The target was an Xcc1710-like domain-containing protein: MSLQLQTDSGQKLFTGHGEGYVSVNTHRYRQPIVVMAAEVRTDWPATDFAALTSAHFEYFLALQPEVLLLGTGARQQFAHPELYRELIKARIGIEFMDTPAACRTYNILVAEDRKVVAAVLI

The starting nanobody, numbered sequentially along its chain, was: QVQLQESGGGLVQAGGSLRLSCAGSGRTSSIDVMAWFRQAPGKEREFVSSIRLSDGRAVYRDSVKGRFTIARDNAANAVYLQMNSLKPEDTAVYYCAAFSFKEGKRYWGQGTQVTVSS

Here is the predicted structure of the unmutated complex.
Amino acid sequence: MSLQLQTDSGQKLFTGHGEGYVSVNTHRYRQPIVVMAAEVRTDWPATDFAALTSAHFEYFLALQPEVLLLGTGARQQFAHPELYRELIKARIGIEFMDTPAACRTYNILVAEDRKVVAAVLI
Amino acid sequence: QVQLQESGGGLVQAGGSLRLSCAGSGRTSSIDVMAWFRQAPGKEREFVSSIRLSDGRAVYRDSVKGRFTIARDNAANAVYLQMNSLKPEDTAVYYCAAFSFKEGKRYWGQGTQVTVSS
Repeated sequence: MSLQLQTDSGQKLFTGHGEGYVSVNTHRYRQPIVVMAAEVRTDWPATDFAALTSAHFEYFLALQPEVLLLGTGARQQFAHPELYRELIKARIGIEFMDTPAACRTYNILVAEDRKVVAAVLI
Repeated sequence: QVQLQESGGGLVQAGGSLRLSCAGSGRTSSIDVMAWFRQAPGKEREFVSSIRLSDGRAVYRDSVKGRFTIARDNAANAVYLQMNSLKPEDTAVYYCAAFSFKEGKRYWGQGTQVTVSS
């Protein structure tokens, strides 16, 4: 017997990943996305990790999540703290991990009712 | 389902002050964060400040820290932006926004013009 939790009318959860994509609920995305329990957003202007700027991190200030998970693509990468200094000042936790790990960690935190945002690069 | 109305914009000399107000109406009980954004001509809309309604934690864009203060009045379903030491580069249309994590919706006001003359 399997436990089938939320679907498209409820929480947004990562349901898969692969070469060049991630899946949320029943939708596949081939571009960077921002995911939270109620919404998938495609308006984050980030393209790839090397091109991230402080403005890309400041996007999340308006959301005031408890935790931001930044999925860095196929490999874990870390940004210089100067780029996300404003998140630190706002007491927004930020964790860098490869995108598959970000998907898994996001699903766990959402299940715990944490106010988590996942921003994933492909 | 949530409606936001800004007020308080206008023309002011550099070094002056303005106070923006944003009143919310409708189903506001699910709103977690209220925020101010601004858009200068030819530029993208940018974040200015936000406030978490549950505890009043305020966040500011670096360029406005020490000059702008966001405040909430939860009983009135309103937020305010006190803008001091205004500079010409603060000239923009200022938009109020409200966000619900649960509903995944962002609501926008119509905007209020702020013009700072040198």

All structures and binding outcomes here were computed predictions, with no affinity measurements behind them.

The first mutant combined F99D and F101L in the binder's CDR3 and was far inferior to the starting design by the score. Both phenylalanines had rested against target M36 and L63, and F101 had also reached target P65, K115 and V117. Afterwards, the binder could not be placed reliably. A charge and a smaller side chain probably suited this largely nonpolar patch poorly, so the start remained the working design.

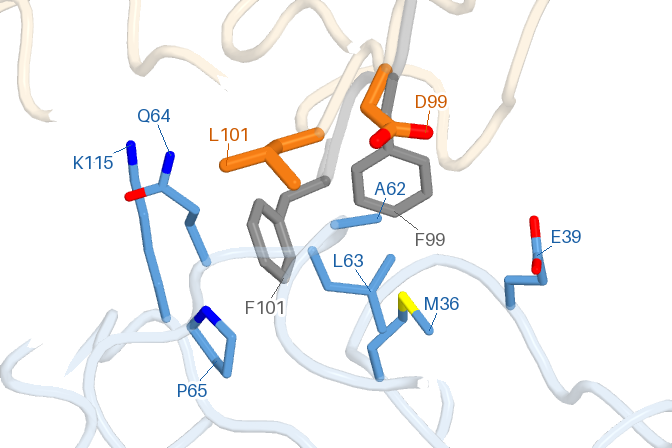
F99D and F101L overlaid on the earlier pose near target M36, L63 and P65, with old side chains in gray, new ones in orange and target residues in blue. These views use one predicted model apiece and draw its polar contacts as dashes; the text follows the consensus of the predictions, so the two can differ.

D32N, in CDR1, was also far inferior by the score. The aspartate had formed a salt bridge with K115 in a target loop, and the mutant had no convincing binding mode. Asparagine is similar in size but neutral, which suggested that the charge mattered.

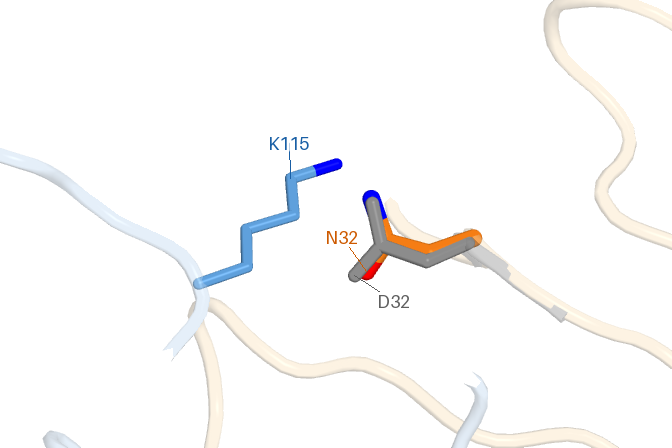
D32N overlaid on the earlier pose beside target K115.

By the score, K102R in CDR3 was inferior to the working design. The lysine had only grazed target A38, and arginine kept its charge, yet the binder's placement became uncertain. The contacts did not explain this.

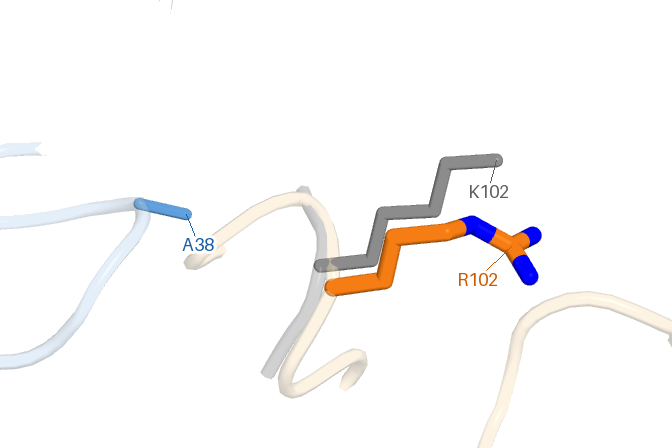
K102R near target A38, laid onto the earlier pose.

Pairing R57G in CDR2 with F99H in CDR3 gave a mutant superior by the score, and it became the working design. Glycine gave up arginine's packing against target A90 but kept the backbone hydrogen bond to target Q64, which also gained a hydrogen bond from binder R52. Histidine lost contact with target M36, stayed against L63 and hydrogen-bonded to R41. A polar ring may have suited this border between nonpolar and charged residues, though neither change could be credited alone.

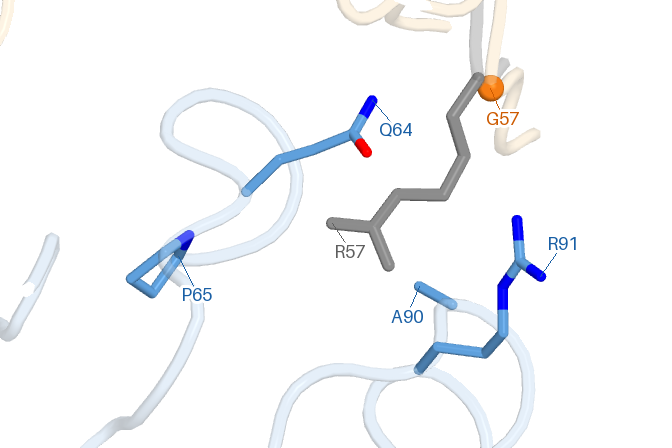
R57G with target Q64, P65, A90 and R91.

K102W proved far inferior by the score to this new working design. In place of lysine's light touch on target A38, no dependable pose emerged. Since arginine had also lost ground, this CDR3 position perhaps disfavored bulkier end groups, whatever their charge.

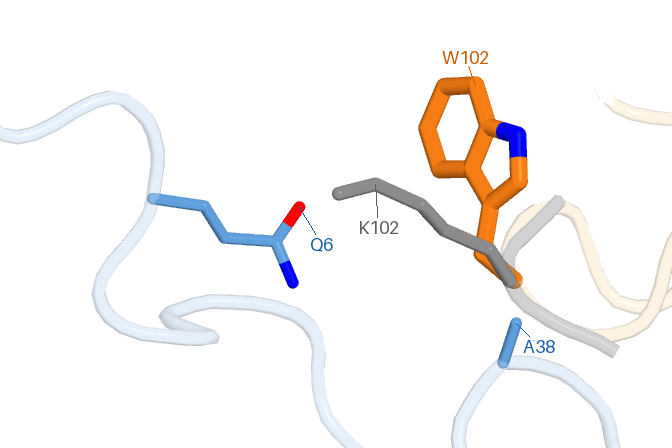
K102W superimposed on the earlier pose near target Q6 and A38.

Further along CDR3, G104I was far inferior by the score. The glycine had just brushed target A38 and E39, and with isoleucine the complex was poorly defined. A branched side chain may have crowded the target or restricted the loop's backbone.

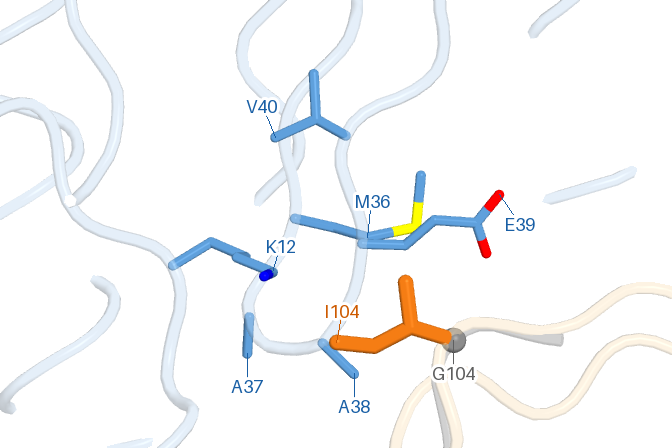
G104I on the earlier pose, with target M36, A38 and E39.

The CDR3 change R106W was superior by the score and was carried forward. Arginine had lain against target R41, bringing two positive charges together. Tryptophan instead packed against A62 and L63 in a target helix, plausibly trading repulsion for nonpolar contact. Elsewhere, binder S50 gained packing with target A62 and a backbone hydrogen bond to target Q64, while binder H99 gained a hydrogen bond to target E39.

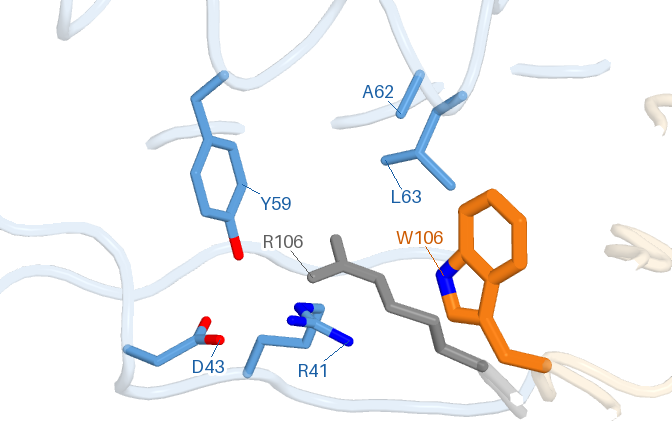
R106W among target R41, A62 and L63.

Made on that working design, G104L came out far inferior by the score. Glycine's marginal contact with target A38 and E39 gave way to an unresolved binding mode. Leucine branches farther from the backbone than isoleucine, so the shared problem was probably bulk or the loss of glycine's flexibility.

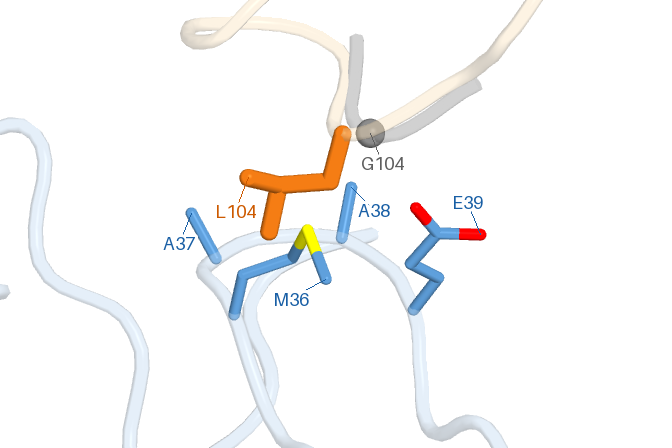
G104L laid onto the earlier pose beside target A38 and E39.

Two CDR2 changes, S50R and G57L, were together far inferior by the score. Serine had nestled against target A62 and hydrogen-bonded to target Q64 and the L61 backbone, while glycine's backbone had also bonded to Q64. The mutant found no trustworthy placement, perhaps because larger side chains could not fit this close network.

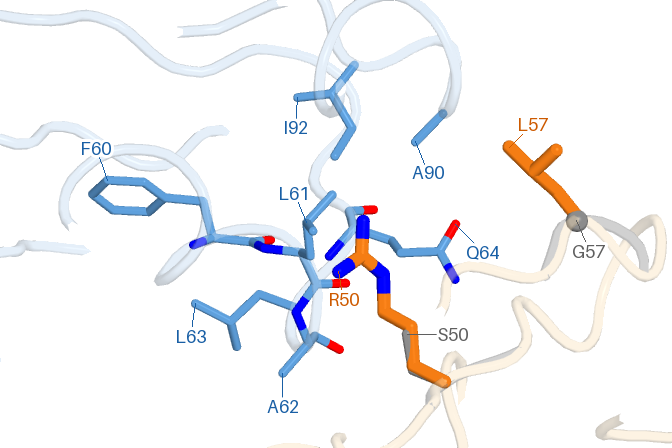
S50R and G57L on the earlier pose, near target L61, A62 and Q64.

The mutant carrying G57R and G104N was far inferior by the score. The glycines had supplied, respectively, a backbone hydrogen bond to target Q64 and faint contact with target A38 and E39; without them, no clear pose emerged. Arginine had been accommodated at 57 in the starting design, which cast suspicion on G104N without isolating it.

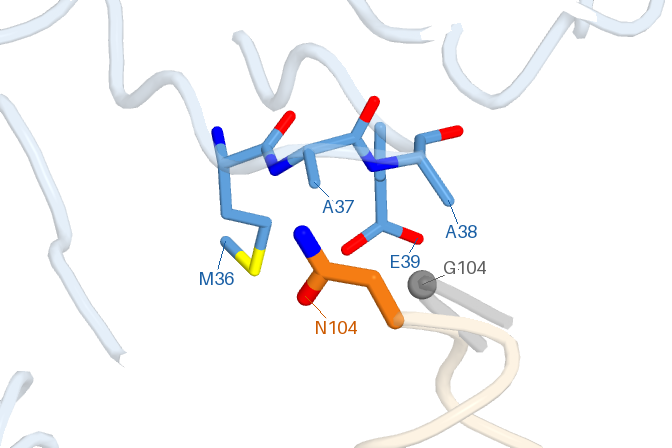
G104N beside target M36, A38 and E39.

By the score, S50H with R52N in CDR2 was far inferior. Both original residues had hydrogen-bonded to target Q64, with R52 also lying against it and S50 also engaging target L61 and A62. The new pair left the binder's position in doubt. Histidine may have been too large, or asparagine too short.

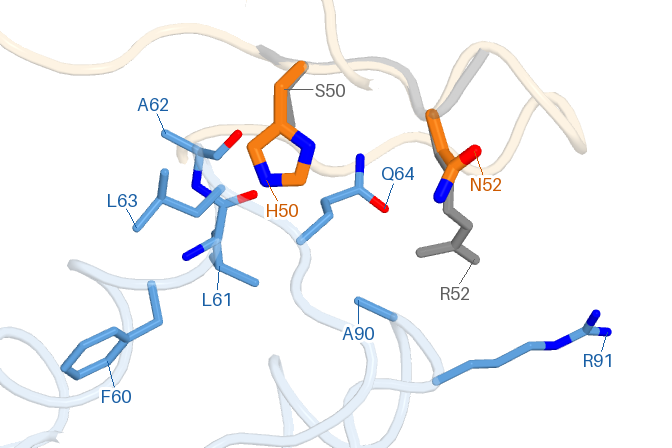
S50H and R52N overlaid on the earlier pose by target L61, A62 and Q64.

H99V, in CDR3, was far inferior by the score. Histidine had hydrogen-bonded to E39 on a target strand while leaning on target L63, and valine yielded no credible complex. Valine has neither a ring nor a hydrogen-bonding side chain, and either loss could have mattered.

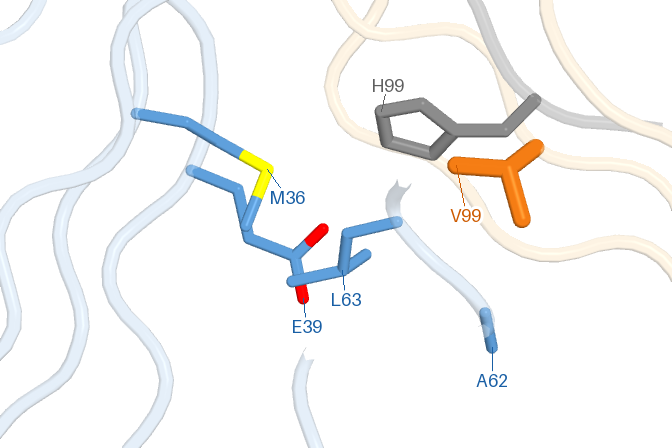
H99V with target M36, E39 and L63.

With W106M, the mutant was far superior by the score and became the working design. Whereas tryptophan had packed against target A62 and L63, methionine only skimmed these and R41. Binder V33 gained packing against target Q64, and target E58 gained both packing from binder F47 and a salt bridge from binder R61. Binder S50 lost its A62 packing and its backbone bond to Q64, and binder D32 stopped packing against target K115 but held a salt bridge to it. A slimmer, flexible, neutral side chain may have let the whole interface settle differently.

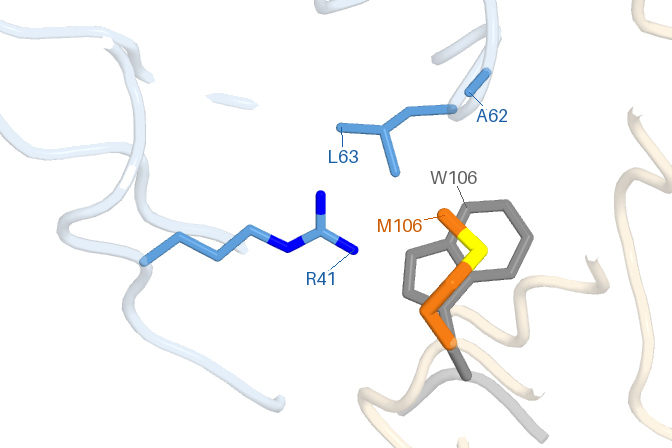
W106M near target R41, A62 and L63.

Against that design, V33L in CDR1 plus G104R in CDR3 was far inferior by the score. Valine had sat against target Q64 and glycine at the edge of target A38 and E39, but the mutant could not be positioned with confidence. Given the earlier changes at 104, losing glycine may have been enough.

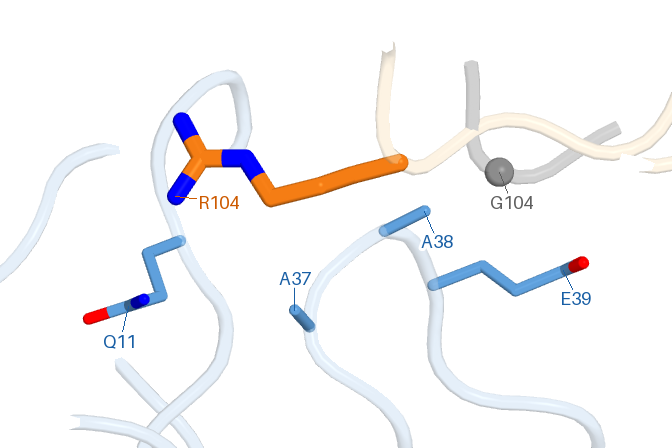
G104R with target Q11, A38 and E39.

I51V in CDR2 and E103Q in CDR3 left the mutant about level with the working design by the score, and they were not kept. Before and after, position 51 made only glancing contact with target Q64, as did 103 with target A38. Neither isoleucine's extra carbon nor glutamate's charge seemed important.

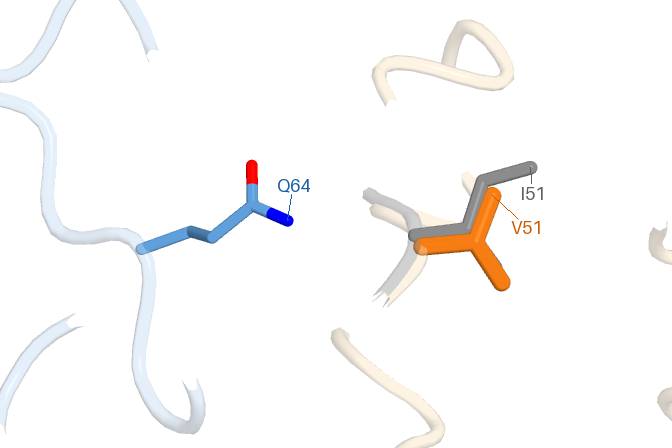
I51V beside target Q64.

Tried again on the current working design, D32N was far inferior by the score. This time a pose was available, in which the salt bridge to target K115 dwindled to a slight touch. That strengthened the inference that the negative charge supported predicted binding.

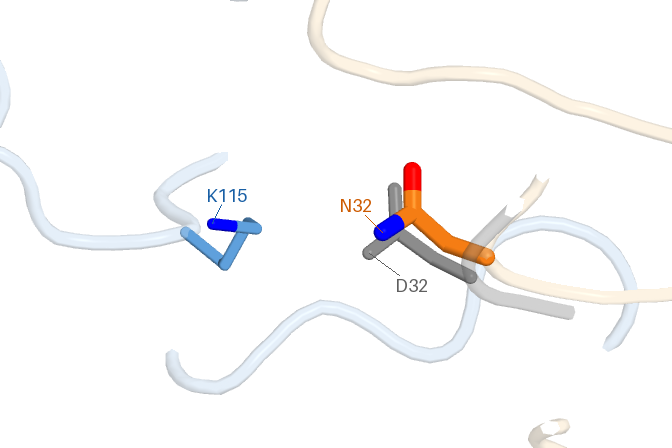
D32N next to target K115.

The CDR3 pair F101L and G104P was far inferior by the score. Phenylalanine had spanned target M36, L63, P65, K115 and V117, and glycine had grazed target A38 and E39; no reliable arrangement replaced these contacts. Leucine offers less surface and proline stiffens the backbone, so either could have been responsible.

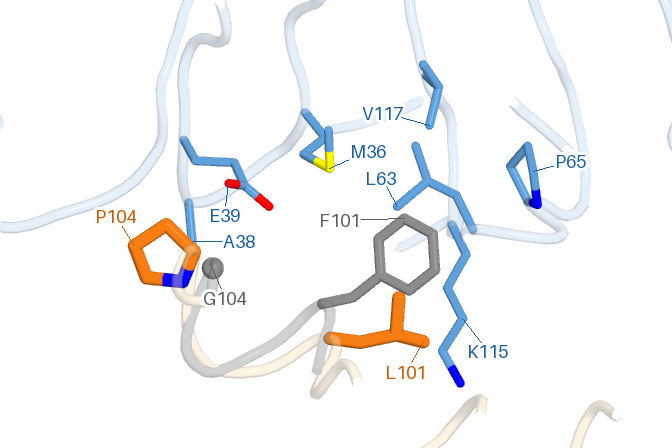
F101L and G104P on the earlier pose, with target M36, A38, L63 and V117.

Combining D32N with M106R produced a mutant far inferior by the score. Aspartate had paired with target K115, and methionine had lightly met target R41, A62 and L63. The mutant's pose was uncertain, plausibly because it removed an attraction and restored a repulsion with R41, although D32N alone had already been costly.

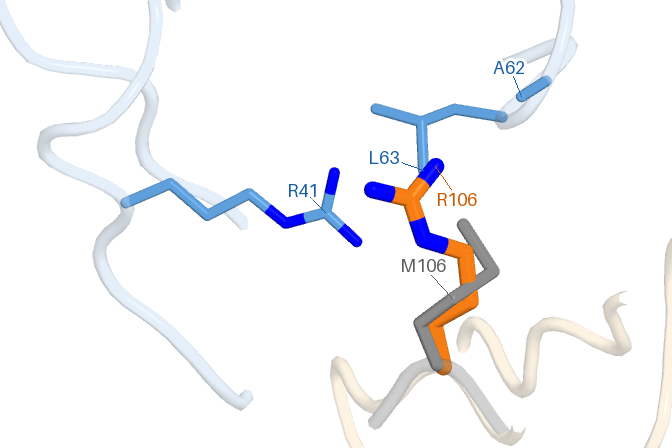
M106R laid onto the earlier pose near target R41, A62 and L63.

G57D with F101W was far inferior by the score. Tryptophan kept all of phenylalanine's packing partners and added a hydrogen bond to the target L63 backbone, and binder A35 gained contact with target A62. However, aspartate lost glycine's backbone bond to target Q64, and the salt bridges from binder D32 to target K115 and from binder K65 to target E86 disappeared. These losses apparently outweighed the gains, whichever change caused them.

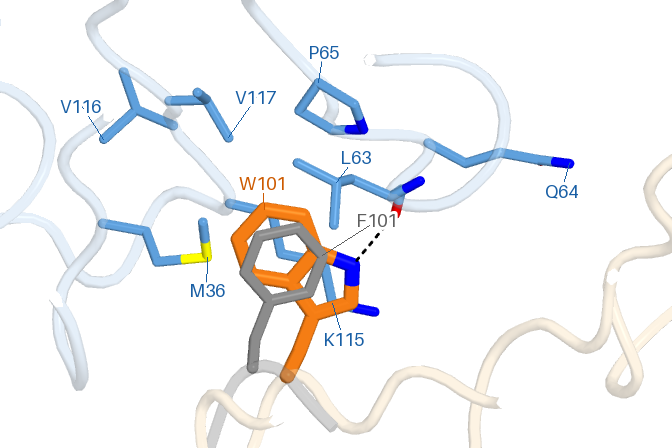
F101W among target M36, L63, P65, K115 and V117.

The best design overall carried R57G, F99H and R106M, and was far superior to the start by the score: QVQLQESGGGLVQAGGSLRLSCAGSGRTSSIDVMAWFRQAPGKEREFVSSIRLSDGGAVYRDSVKGRFTIARDNAANAVYLQMNSLKPEDTAVYYCAAHSFKEGKMYWGQGTQVTVSS

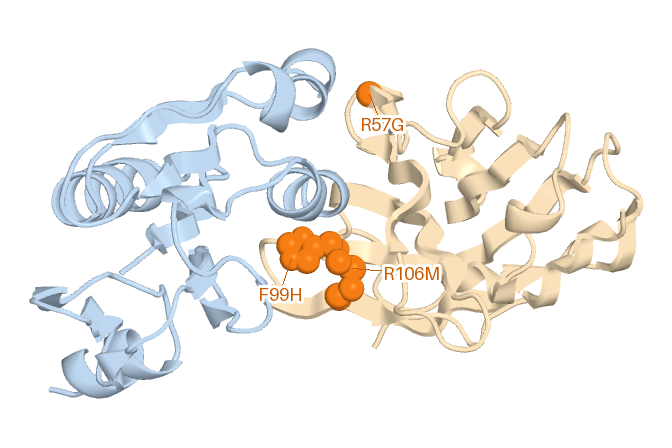
The whole final complex, with the target in pale blue, the binder in pale orange and the side chains that differ from the start as orange spheres.

The predictions favored a binder that covered the target's L61 to P65 stretch and neighboring strands. In the confidently modelled final interface, binder F101 spread an aromatic ring across the patch around target M36, L63 and V117. Binder F37, F47 and V59 supplied nonpolar packing around target L61 and A62, and the polar ring of binder H99 linked target L63 with E39. Target Q64 drew hydrogen bonds from the binder's small S50, long R52 and G57 backbone. Salt bridges joined binder D32, R61, D62 and K65 to target K115, E58, R85 and E86, respectively, though only D32 was probed directly.

On the binder, the predictions also favored neutral, flexible methionine at 106, lysine at 102 and glycine at 104, despite their sparse contacts. They argued against neutralizing D32, placing a positive charge at 106, putting valine at 99 or adding bulk at 102 or 104. Less certainly, because those changes came in pairs, they disfavored enlarging S50 or G57 and replacing R52 or F101.